A serine that follows three glycines, at the start of a helix, is the landmark of this site on a phosphopantetheine-binding protein from Burkholderia. The binder is an 81-residue helical miniprotein. All structures and binding changes described here come from computer predictions, and none is measured.

Target: MQTTRALVKRLFSEALGVEHVAADADFFVLGGGSLAAAVLVTKVEQACGIEVSLLDFMNHSTVDGFAAVVEQRLSNVA

Starting binder: MLSRRERRREIDERKERLGRRLDALLEIVREAERRGISPAAAFRERGFTDEEIRELLERFDQELPELFAAYKELEREERDD

A model of the two together, with the target as the first chain:
Amino acid sequence: MQTTRALVKRLFSEALGVEHVAADADFFVLGGGSLAAAVLVTKVEQACGIEVSLLDFMNHSTVDGFAAVVEQRLSNVA
Amino acid sequence: MLSRRERRREIDERKERLGRRLDALLEIVREAERRGISPAAAFRERGFTDEEIRELLERFDQELPELFAAYKELEREERDD
């Protein structure tokens, strides 16, 4: 969770163009768009070696929410 | 005169349909990341004009906030019950 959360938080900050993102802040409420979301998802996929969808991200679009999804998928790969 | 459960189901179906439409966007971006090129370059290789790319993204960017707002309203109503 710690490493995944840090990765997701960094990617939120990069996609939104802000220096700080609260763990419970919603990507789309902060002004994130569809292309930025797609880029974020693919960067997570590449960094973690998993497959996630935009629907997965839409369902859990906070830093903590998406980090939990990623951790669950990492457990399933093992 | 849809119930709250029926409205949630309808919104879930809209999300599923939107997700399937976004699959093509995601695949193009996945290709760009694998190749180390920009998403715009990957779109152009597939024959998209700059205007077509802009219009596609604008359409998704309108639909996503509307969907999110619908879920947020349902959550608010559930809490107020």
């Amino acid at each position: 969770m710690q490493t995944t959360r840090a990765l997701v938080k960094r990617l939120f900050s990069e996609a939104l163009g802000v220096e700080h993102v609260a763990a419970d802040a919603d990507f789309f409420v902060l002004g994130g768009g569809s292309l930025a979301a797609a880029v974020l998802v693919t960067k997570v996929e590449q960094a973690c070696g998993i497959e996630v969808s935009l629907l997965d991200f839409m369902n859990h679009s906070t830093v903590d929410g998406f980090a939990a999804v990623v951790e669950q998928r990492l457990s399933n790969v093992a | 005169m849809l119930s709250r459960r029926e409205r949630r189901r309808e919104i879930d179906e809209r999300k599923e349909r939107l997700g399937r439409r976004l699959d093509a966007l995601l695949e193009i971006v996945r290709e760009a990341e694998r190749r180390g090129i920009s998403p715009a370059a990957a779109f152009r290789e597939r024959g998209f004009t700059d205007e077509e790319i802009r219009e596609l993204l604008e359409r998704f960017d309108q639909e996503l906030p509307e969907l999110f707002a619908a879920y947020k309203e349902l959550e608010r109503e559930e809490r107020d019950d």

Helices 1 and 3 of the binder face the serine, target Ser34, and its surroundings. Each candidate carries one or two replacements in the template, meaning the best design so far, and is compared with it.

## Candidate 1

The first candidate is p.Leu22Phe/p.Asp61Ala. Binder Leu22, in helix 1, rests against target Leu54, while Asp61, in helix 3, hydrogen-bonds to target Ser34, including its backbone. Predicted affinity after these replacements is sharply reduced, and no reliable pose emerges. Alanine cannot make those bonds and phenylalanine may crowd the interface, so either could be responsible.

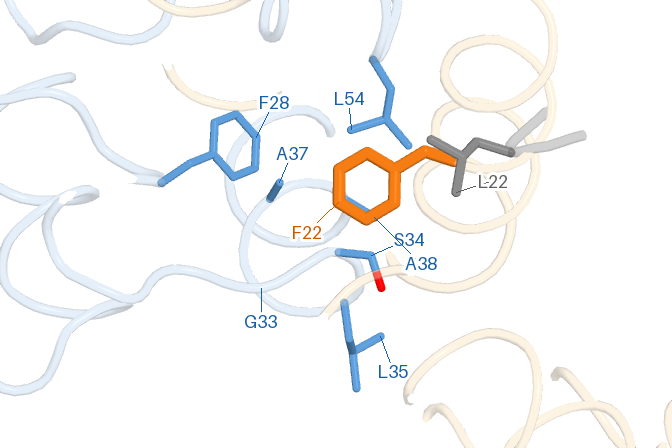
The p.Leu22Phe variant is laid onto the earlier pose near target Ser34, Ala38 and Leu54, with the old side chain gray, the new one orange and target residues blue. Each close-up shows one of several predicted models, with close polar atoms joined by dashes; the text counts only contacts that most of the models share.

## Candidate 2

In helix 1, binder Leu18 grazes target Met58 and Leu22 meets target Leu54. Introduce p.Leu18Arg/p.Leu22Phe and the prediction is a decline in binding. The pose is again uncertain. The recurrence casts suspicion on phenylalanine, although a charged arginine beside a nonpolar methionine could also be costly.

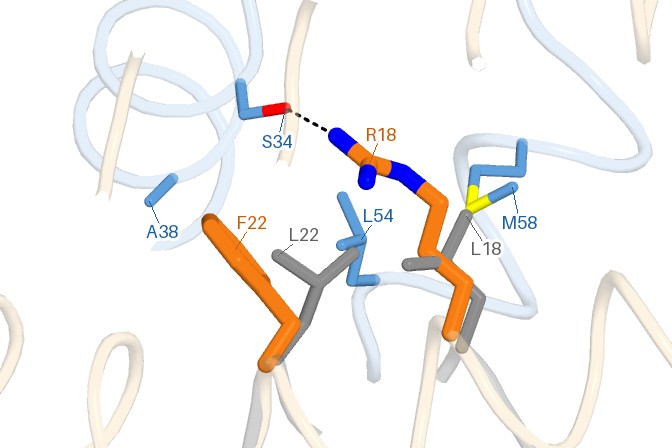
The p.Leu18Arg/p.Leu22Phe replacements are shown with target Ser34, Ala38, Leu54 and Met58.

## Candidate 3

Next comes p.Arg30Trp/p.Glu33Tyr, farther along helix 1. Both original residues touch target Thr42, and Glu33 also meets target Lys43. Arg30 forms salt bridges with target Glu45 and Glu51 and a hydrogen bond to the backbone of target Val52. The candidate is a predicted regression from the template, with no dependable pose. Tryptophan cannot pair with the acids as arginine does, a plausible cause, though tyrosine may contribute.

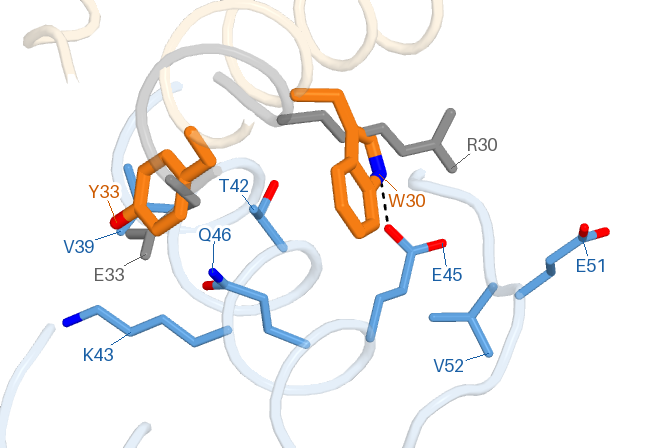
The p.Arg30Trp/p.Glu33Tyr replacements appear with target Thr42, Lys43, Glu45, Glu51 and Val52.

## Candidate 4

Binder Pro39, in helix 2, lies against target Leu35, and Leu67, in helix 3, brushes target Met58. Placed in the template, p.Pro39Ser/p.Leu67Phe leaves modelled binding about where it was. Ser39 only skims target Leu35 and Val39, and Phe67 finds no lasting partner. Elsewhere, binder Leu22 reaches target Met58 and Glu33 forms a salt bridge with target Lys43, perhaps offsetting small losses. The template stays.

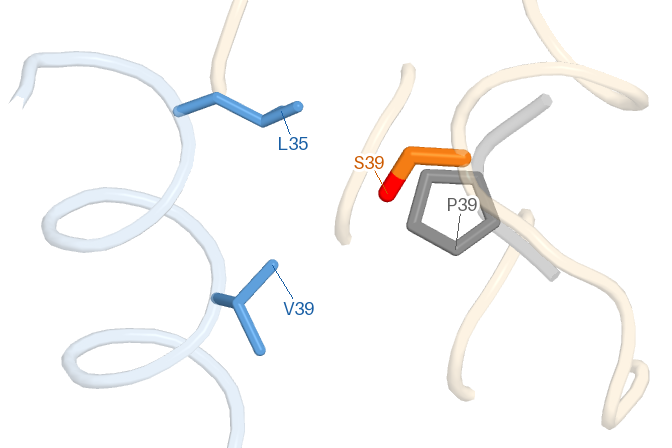
The p.Pro39Ser replacement is shown beside target Leu35 and Val39.

## Candidate 5

The pair p.Val29Ala/p.Asp61Gln alters binder Val29, which nestles in helix 1 against target Ala38, Val39 and Thr42, and Asp61, the partner of target Ser34. Of template and variant, the better predicted binder is the template, by far. The variant cannot be placed with confidence. Alanine probably leaves a gap, while glutamine is longer than aspartate and uncharged, and the two effects cannot be separated.

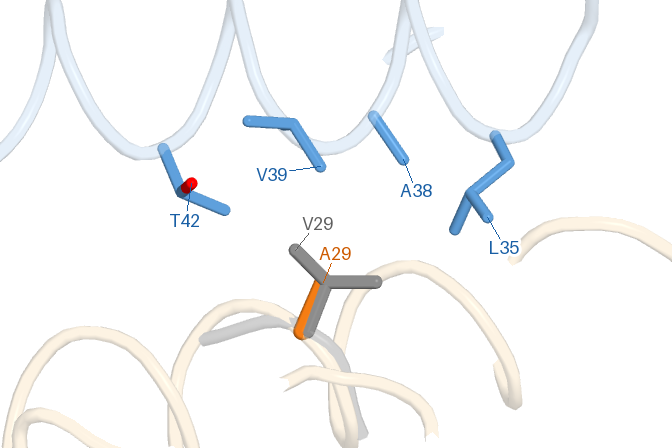
The p.Val29Ala variant is laid onto the earlier pose beside target Ala38, Val39 and Thr42.

## Candidate 6

In p.Leu22Met/p.Ser38Asp, one replacement takes the leucine against target Leu54, and the other a loop serine with no regular target contact. Computed affinity after the pair is improved, and this candidate becomes the template.

Met22 touches both target Leu54 and Ser34, while Asp38 stays clear. Binder Leu18, Leu25 and Leu64 gain target Met58, Leu35 and Phe28, respectively, while Lys15, Glu33 and Leu64 lose target Leu55, Lys43 and Met58. Flexible methionine may fit where a rigid ring would not, but its contribution is not isolated from that of Asp38.

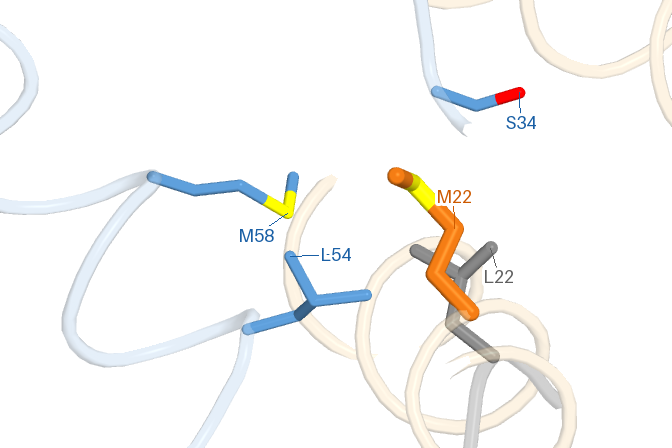
The p.Leu22Met replacement is shown with target Ser34, Leu54 and Met58.

## Candidate 7

Binder Leu26, in helix 1, sits among target Ala38, Val41, Ser53 and Leu54, and Asp61 still bonds to target Ser34. Introduce p.Leu26Tyr/p.Asp61Glu and the expected result is a steep decline in binding, with no trustworthy pose. Tyrosine may overfill the leucine's niche. Glutamate keeps the charge, but its extra carbon could misplace the hydrogen bonds.

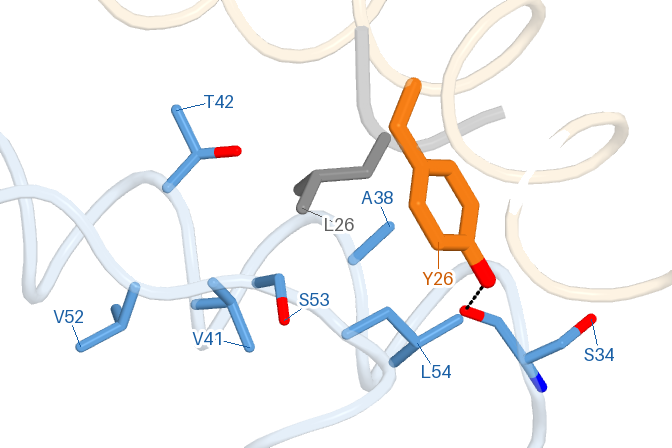
The p.Leu26Tyr replacement appears among target Ala38, Val41, Ser53 and Leu54.

## Candidate 8

The single replacement p.Lys15Val changes a helix 1 lysine that now lies along target Met58 and hydrogen-bonds to target Asn59. In predicted binding, this is a step back from the template. Val15 merely brushes target Leu55. Binder Met22 and Leu64 pick up target Met58, but Leu18 loses it, and Leu25 leaves target Ser34 and Leu35. Valine probably lacks both the reach and the polar tip this position uses.

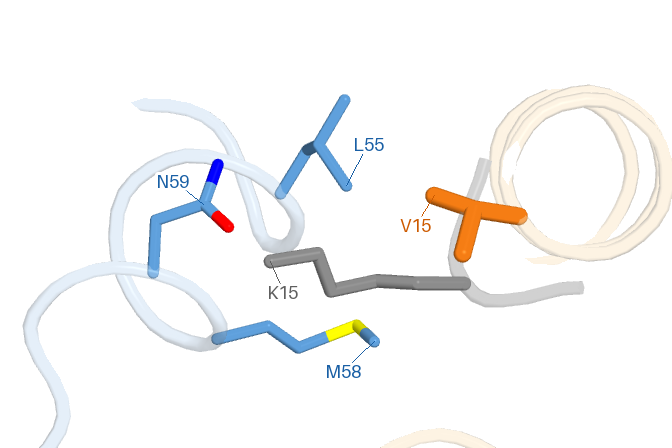
The p.Lys15Val replacement is shown near target Leu55, Met58 and Asn59.

## Candidate 9

Binder Gly19, in helix 1, is in marginal contact with target Leu55 and Met58, and Lys72, in helix 3, has no stable partner. Placed in the template, p.Gly19Ala/p.Lys72Glu shifts predicted binding very favorably, and both replacements are carried forward. Ala19 settles against target Leu55, and Glu72 against target Val29. Alanine adds a methyl group to a nonpolar patch and favors a helix more than glycine does, but either replacement could account for the gain.

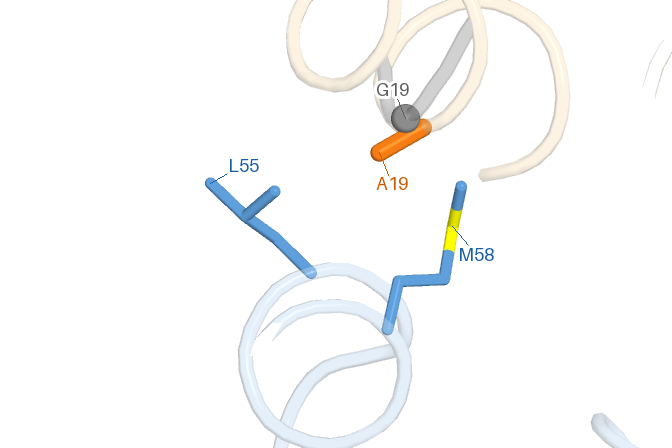
The p.Gly19Ala replacement is shown beside target Leu55 and Met58.

## Candidate 10

The replacement p.Arg34Lys falls late in helix 1, where the arginine just reaches target Gln46. Between template and variant, neither is clearly the better predicted binder, so the template stands. Lys34 has no consistent contact, suggesting that the original touch is worth little.

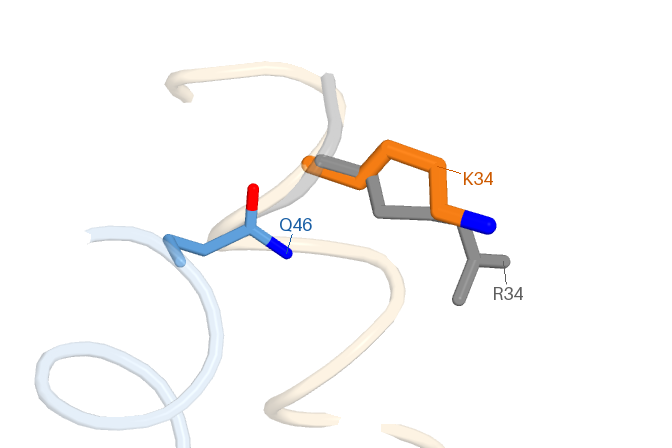
The p.Arg34Lys replacement appears with target Gln46.

## Candidate 11

Binder Leu57, in helix 3, leans on target Leu35. Modelled affinity after p.Leu57His is greatly reduced. His57 still meets that leucine, but binder Leu25 loses target Ser34, Leu35 and Ala38. The polar ring probably suits this nonpolar cluster poorly and unsettles its neighbor, so a retained contact need not mean a retained fit.

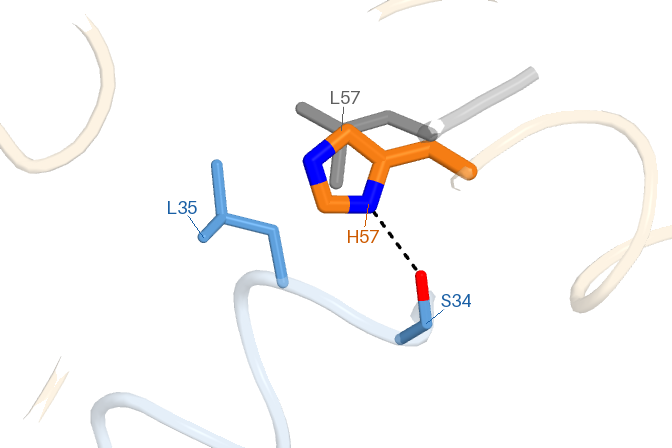
The p.Leu57His replacement is shown with target Ser34 and Leu35.

## Candidate 12

Also in helix 3, binder Leu64 spans target Phe28 and Ser34. Introduce p.Leu64Val and computed binding declines. Val64 keeps only target Phe28, and binder Phe60 also loses target Ser34. The shorter side chain apparently loosens the packing around the serine.

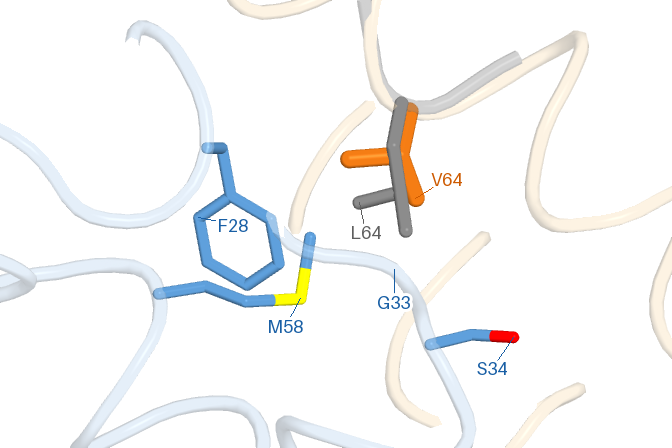
The p.Leu64Val replacement appears with target Phe28, Gly33, Ser34 and Met58.

## Candidate 13

In p.Leu25Phe, a ring replaces the helix 1 leucine that covers target Ser34, Leu35 and Ala38. Predicted binding falls behind that of the template. Phe25 keeps all three partners, but adjacent Leu26 loses target Val41. Added bulk may nudge the helix out of its close fit.

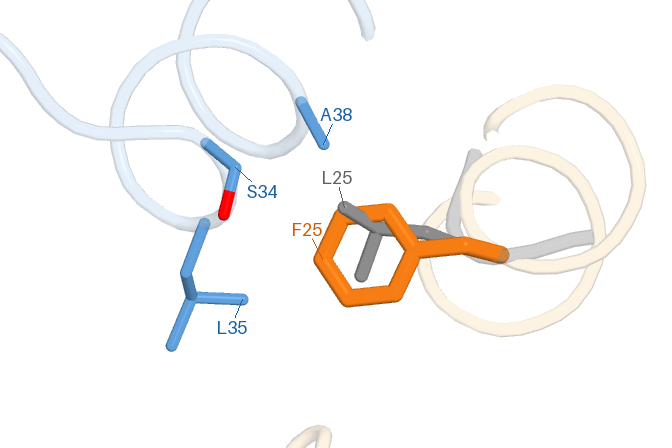
The p.Leu25Phe replacement is shown against target Ser34, Leu35 and Ala38.

## Candidate 14

Binder Pro65 lies within helix 3 and makes no sustained target contact. Placed in the template, p.Pro65Ala brings a large favorable shift in predicted binding and is kept. Ala65 makes no sustained contact either, and binder Leu25 loses target Leu35, so contacts do not explain the gain. Proline lacks the backbone hydrogen that a helix uses for bonding, and alanine may steady the segment carrying Asp61 and Leu64.

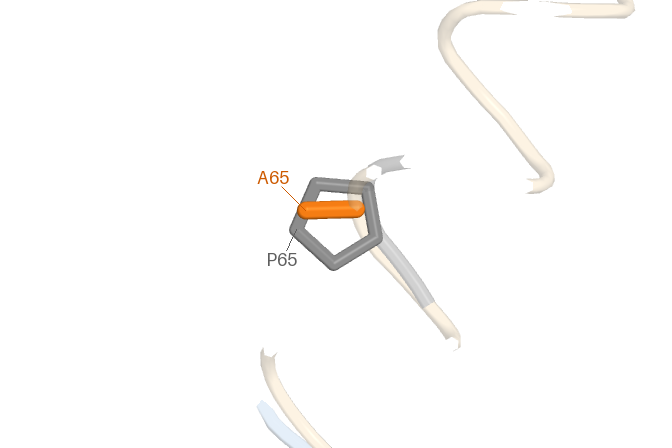
The p.Pro65Ala replacement is shown with no target residue close enough to draw.

## Candidate 15

The replacement p.Glu33Ala shortens a helix 1 residue that rests on target Thr42. Of template and variant, neither is expected to bind appreciably better, and the template remains. Ala33 hydrogen-bonds through its backbone to target Gln46. The glutamate side chain therefore seems dispensable.

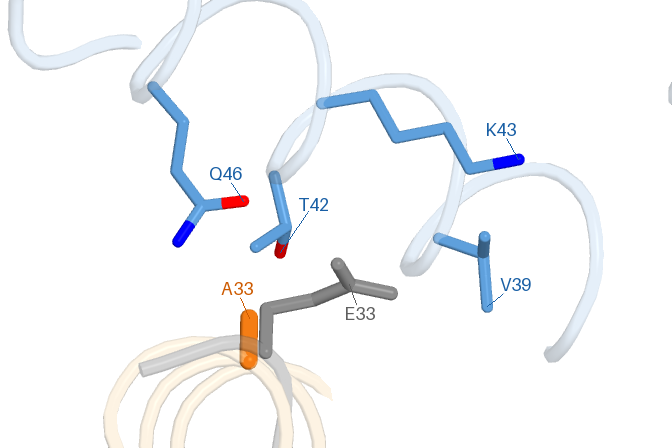
The p.Glu33Ala replacement appears near target Thr42, Lys43 and Gln46.

## Candidate 16

In helix 1, binder Glu16 touches target Leu55, and Leu25 touches target Ser34 and Ala38. Predicted affinity after p.Glu16Leu/p.Leu25Ala is reduced. Leu16 keeps target Leu55, but Ala25 has no lasting contact, and binder Leu26 and Val29 lose target Val41 and Thr42, respectively. Together with the phenylalanine result, this suggests that position 25 suits a side chain of leucine's size, though Leu16 may share the blame.

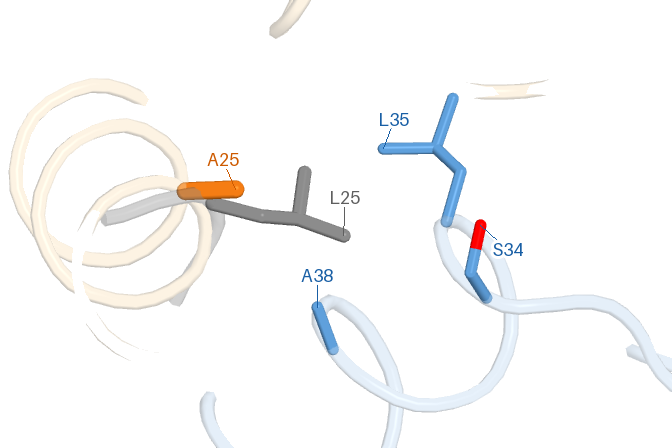
The p.Leu25Ala replacement is shown with target Ser34, Leu35 and Ala38.

## Candidate 17

Binder Asp80, at the far end of helix 3, has no regular target partner. Introduce p.Asp80Ala and there is essentially no shift in predicted binding. Ala80 is equally uninvolved, so this charge probably matters little. The template is retained.

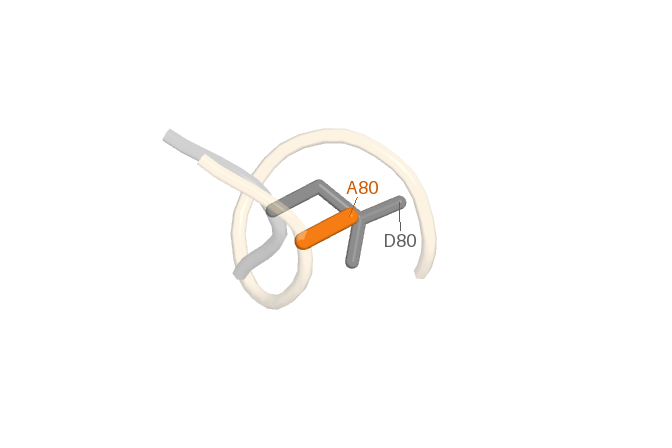
The p.Asp80Ala replacement is shown with no target residue near enough to include.

## Candidate 18

The pair p.Lys15Gln/p.Asp61Gln removes two charges. Binder Lys15 contacts target Met58 and Asn59, while Asp61 lies against target Gly33 and bonds to Ser34. The prediction is a severe regression from the template, with no credible pose. Every candidate lacking Asp61 does much worse in the predictions, which suggests that its short, charged side chain matters, although each also carries a second replacement.

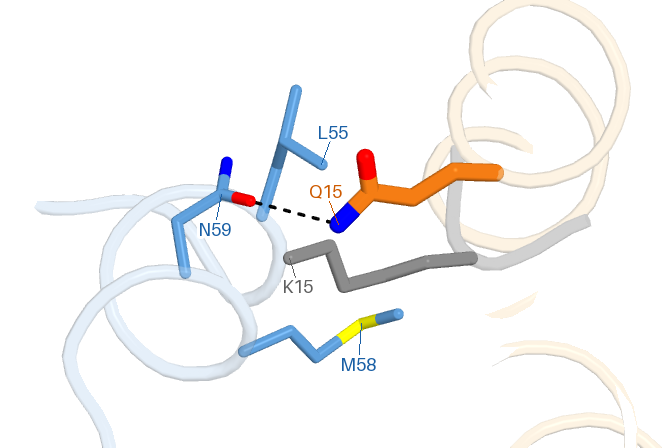
The p.Lys15Gln replacement appears with target Leu55, Met58 and Asn59.

## What the target favors

The best design is candidate 14, p.Gly19Ala/p.Leu22Met/p.Ser38Asp/p.Pro65Ala/p.Lys72Glu. It is predicted to bind far better than the starting design, with a confidently modelled interface.

Final binder: MLSRRERRREIDERKERLARRMDALLEIVREAERRGIDPAAAFRERGFTDEEIRELLERFDQELAELFAAYEELEREERDD

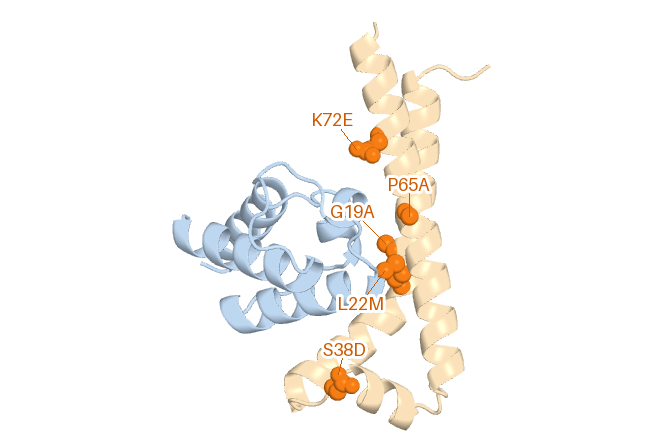
The final complex shows the target in pale blue and the binder in pale orange, with side chains that differ from the start as orange spheres.

The predictions favor nonpolar packing of moderate size around target Ser34, Leu35, Ala38 and Leu54, supplied by binder Met22, Leu25, Leu26, Val29, Leu57 and Leu64. They also favor keeping three charged binder residues: Asp61 at target Ser34, Arg30 between target Glu45 and Glu51, and Lys15 reaching target Asn59. Small Ala19 against target Leu55 and Glu72 against target Val29 are favored together, and alanine is preferred to proline at binder position 65. Binder positions 33, 34 and 80 appear tolerant.

The predictions argue against aromatic rings at binder positions 22, 25, 26 and 30, shorter side chains at 15, 25, 29 and 64, histidine at 57, and loss of Asp61. Only Val15, Phe25, His57 and Val64 are tested alone, so the other cautions are less certain. Overall, the modelled target prefers side chains sized to its surface and presented on uninterrupted helices.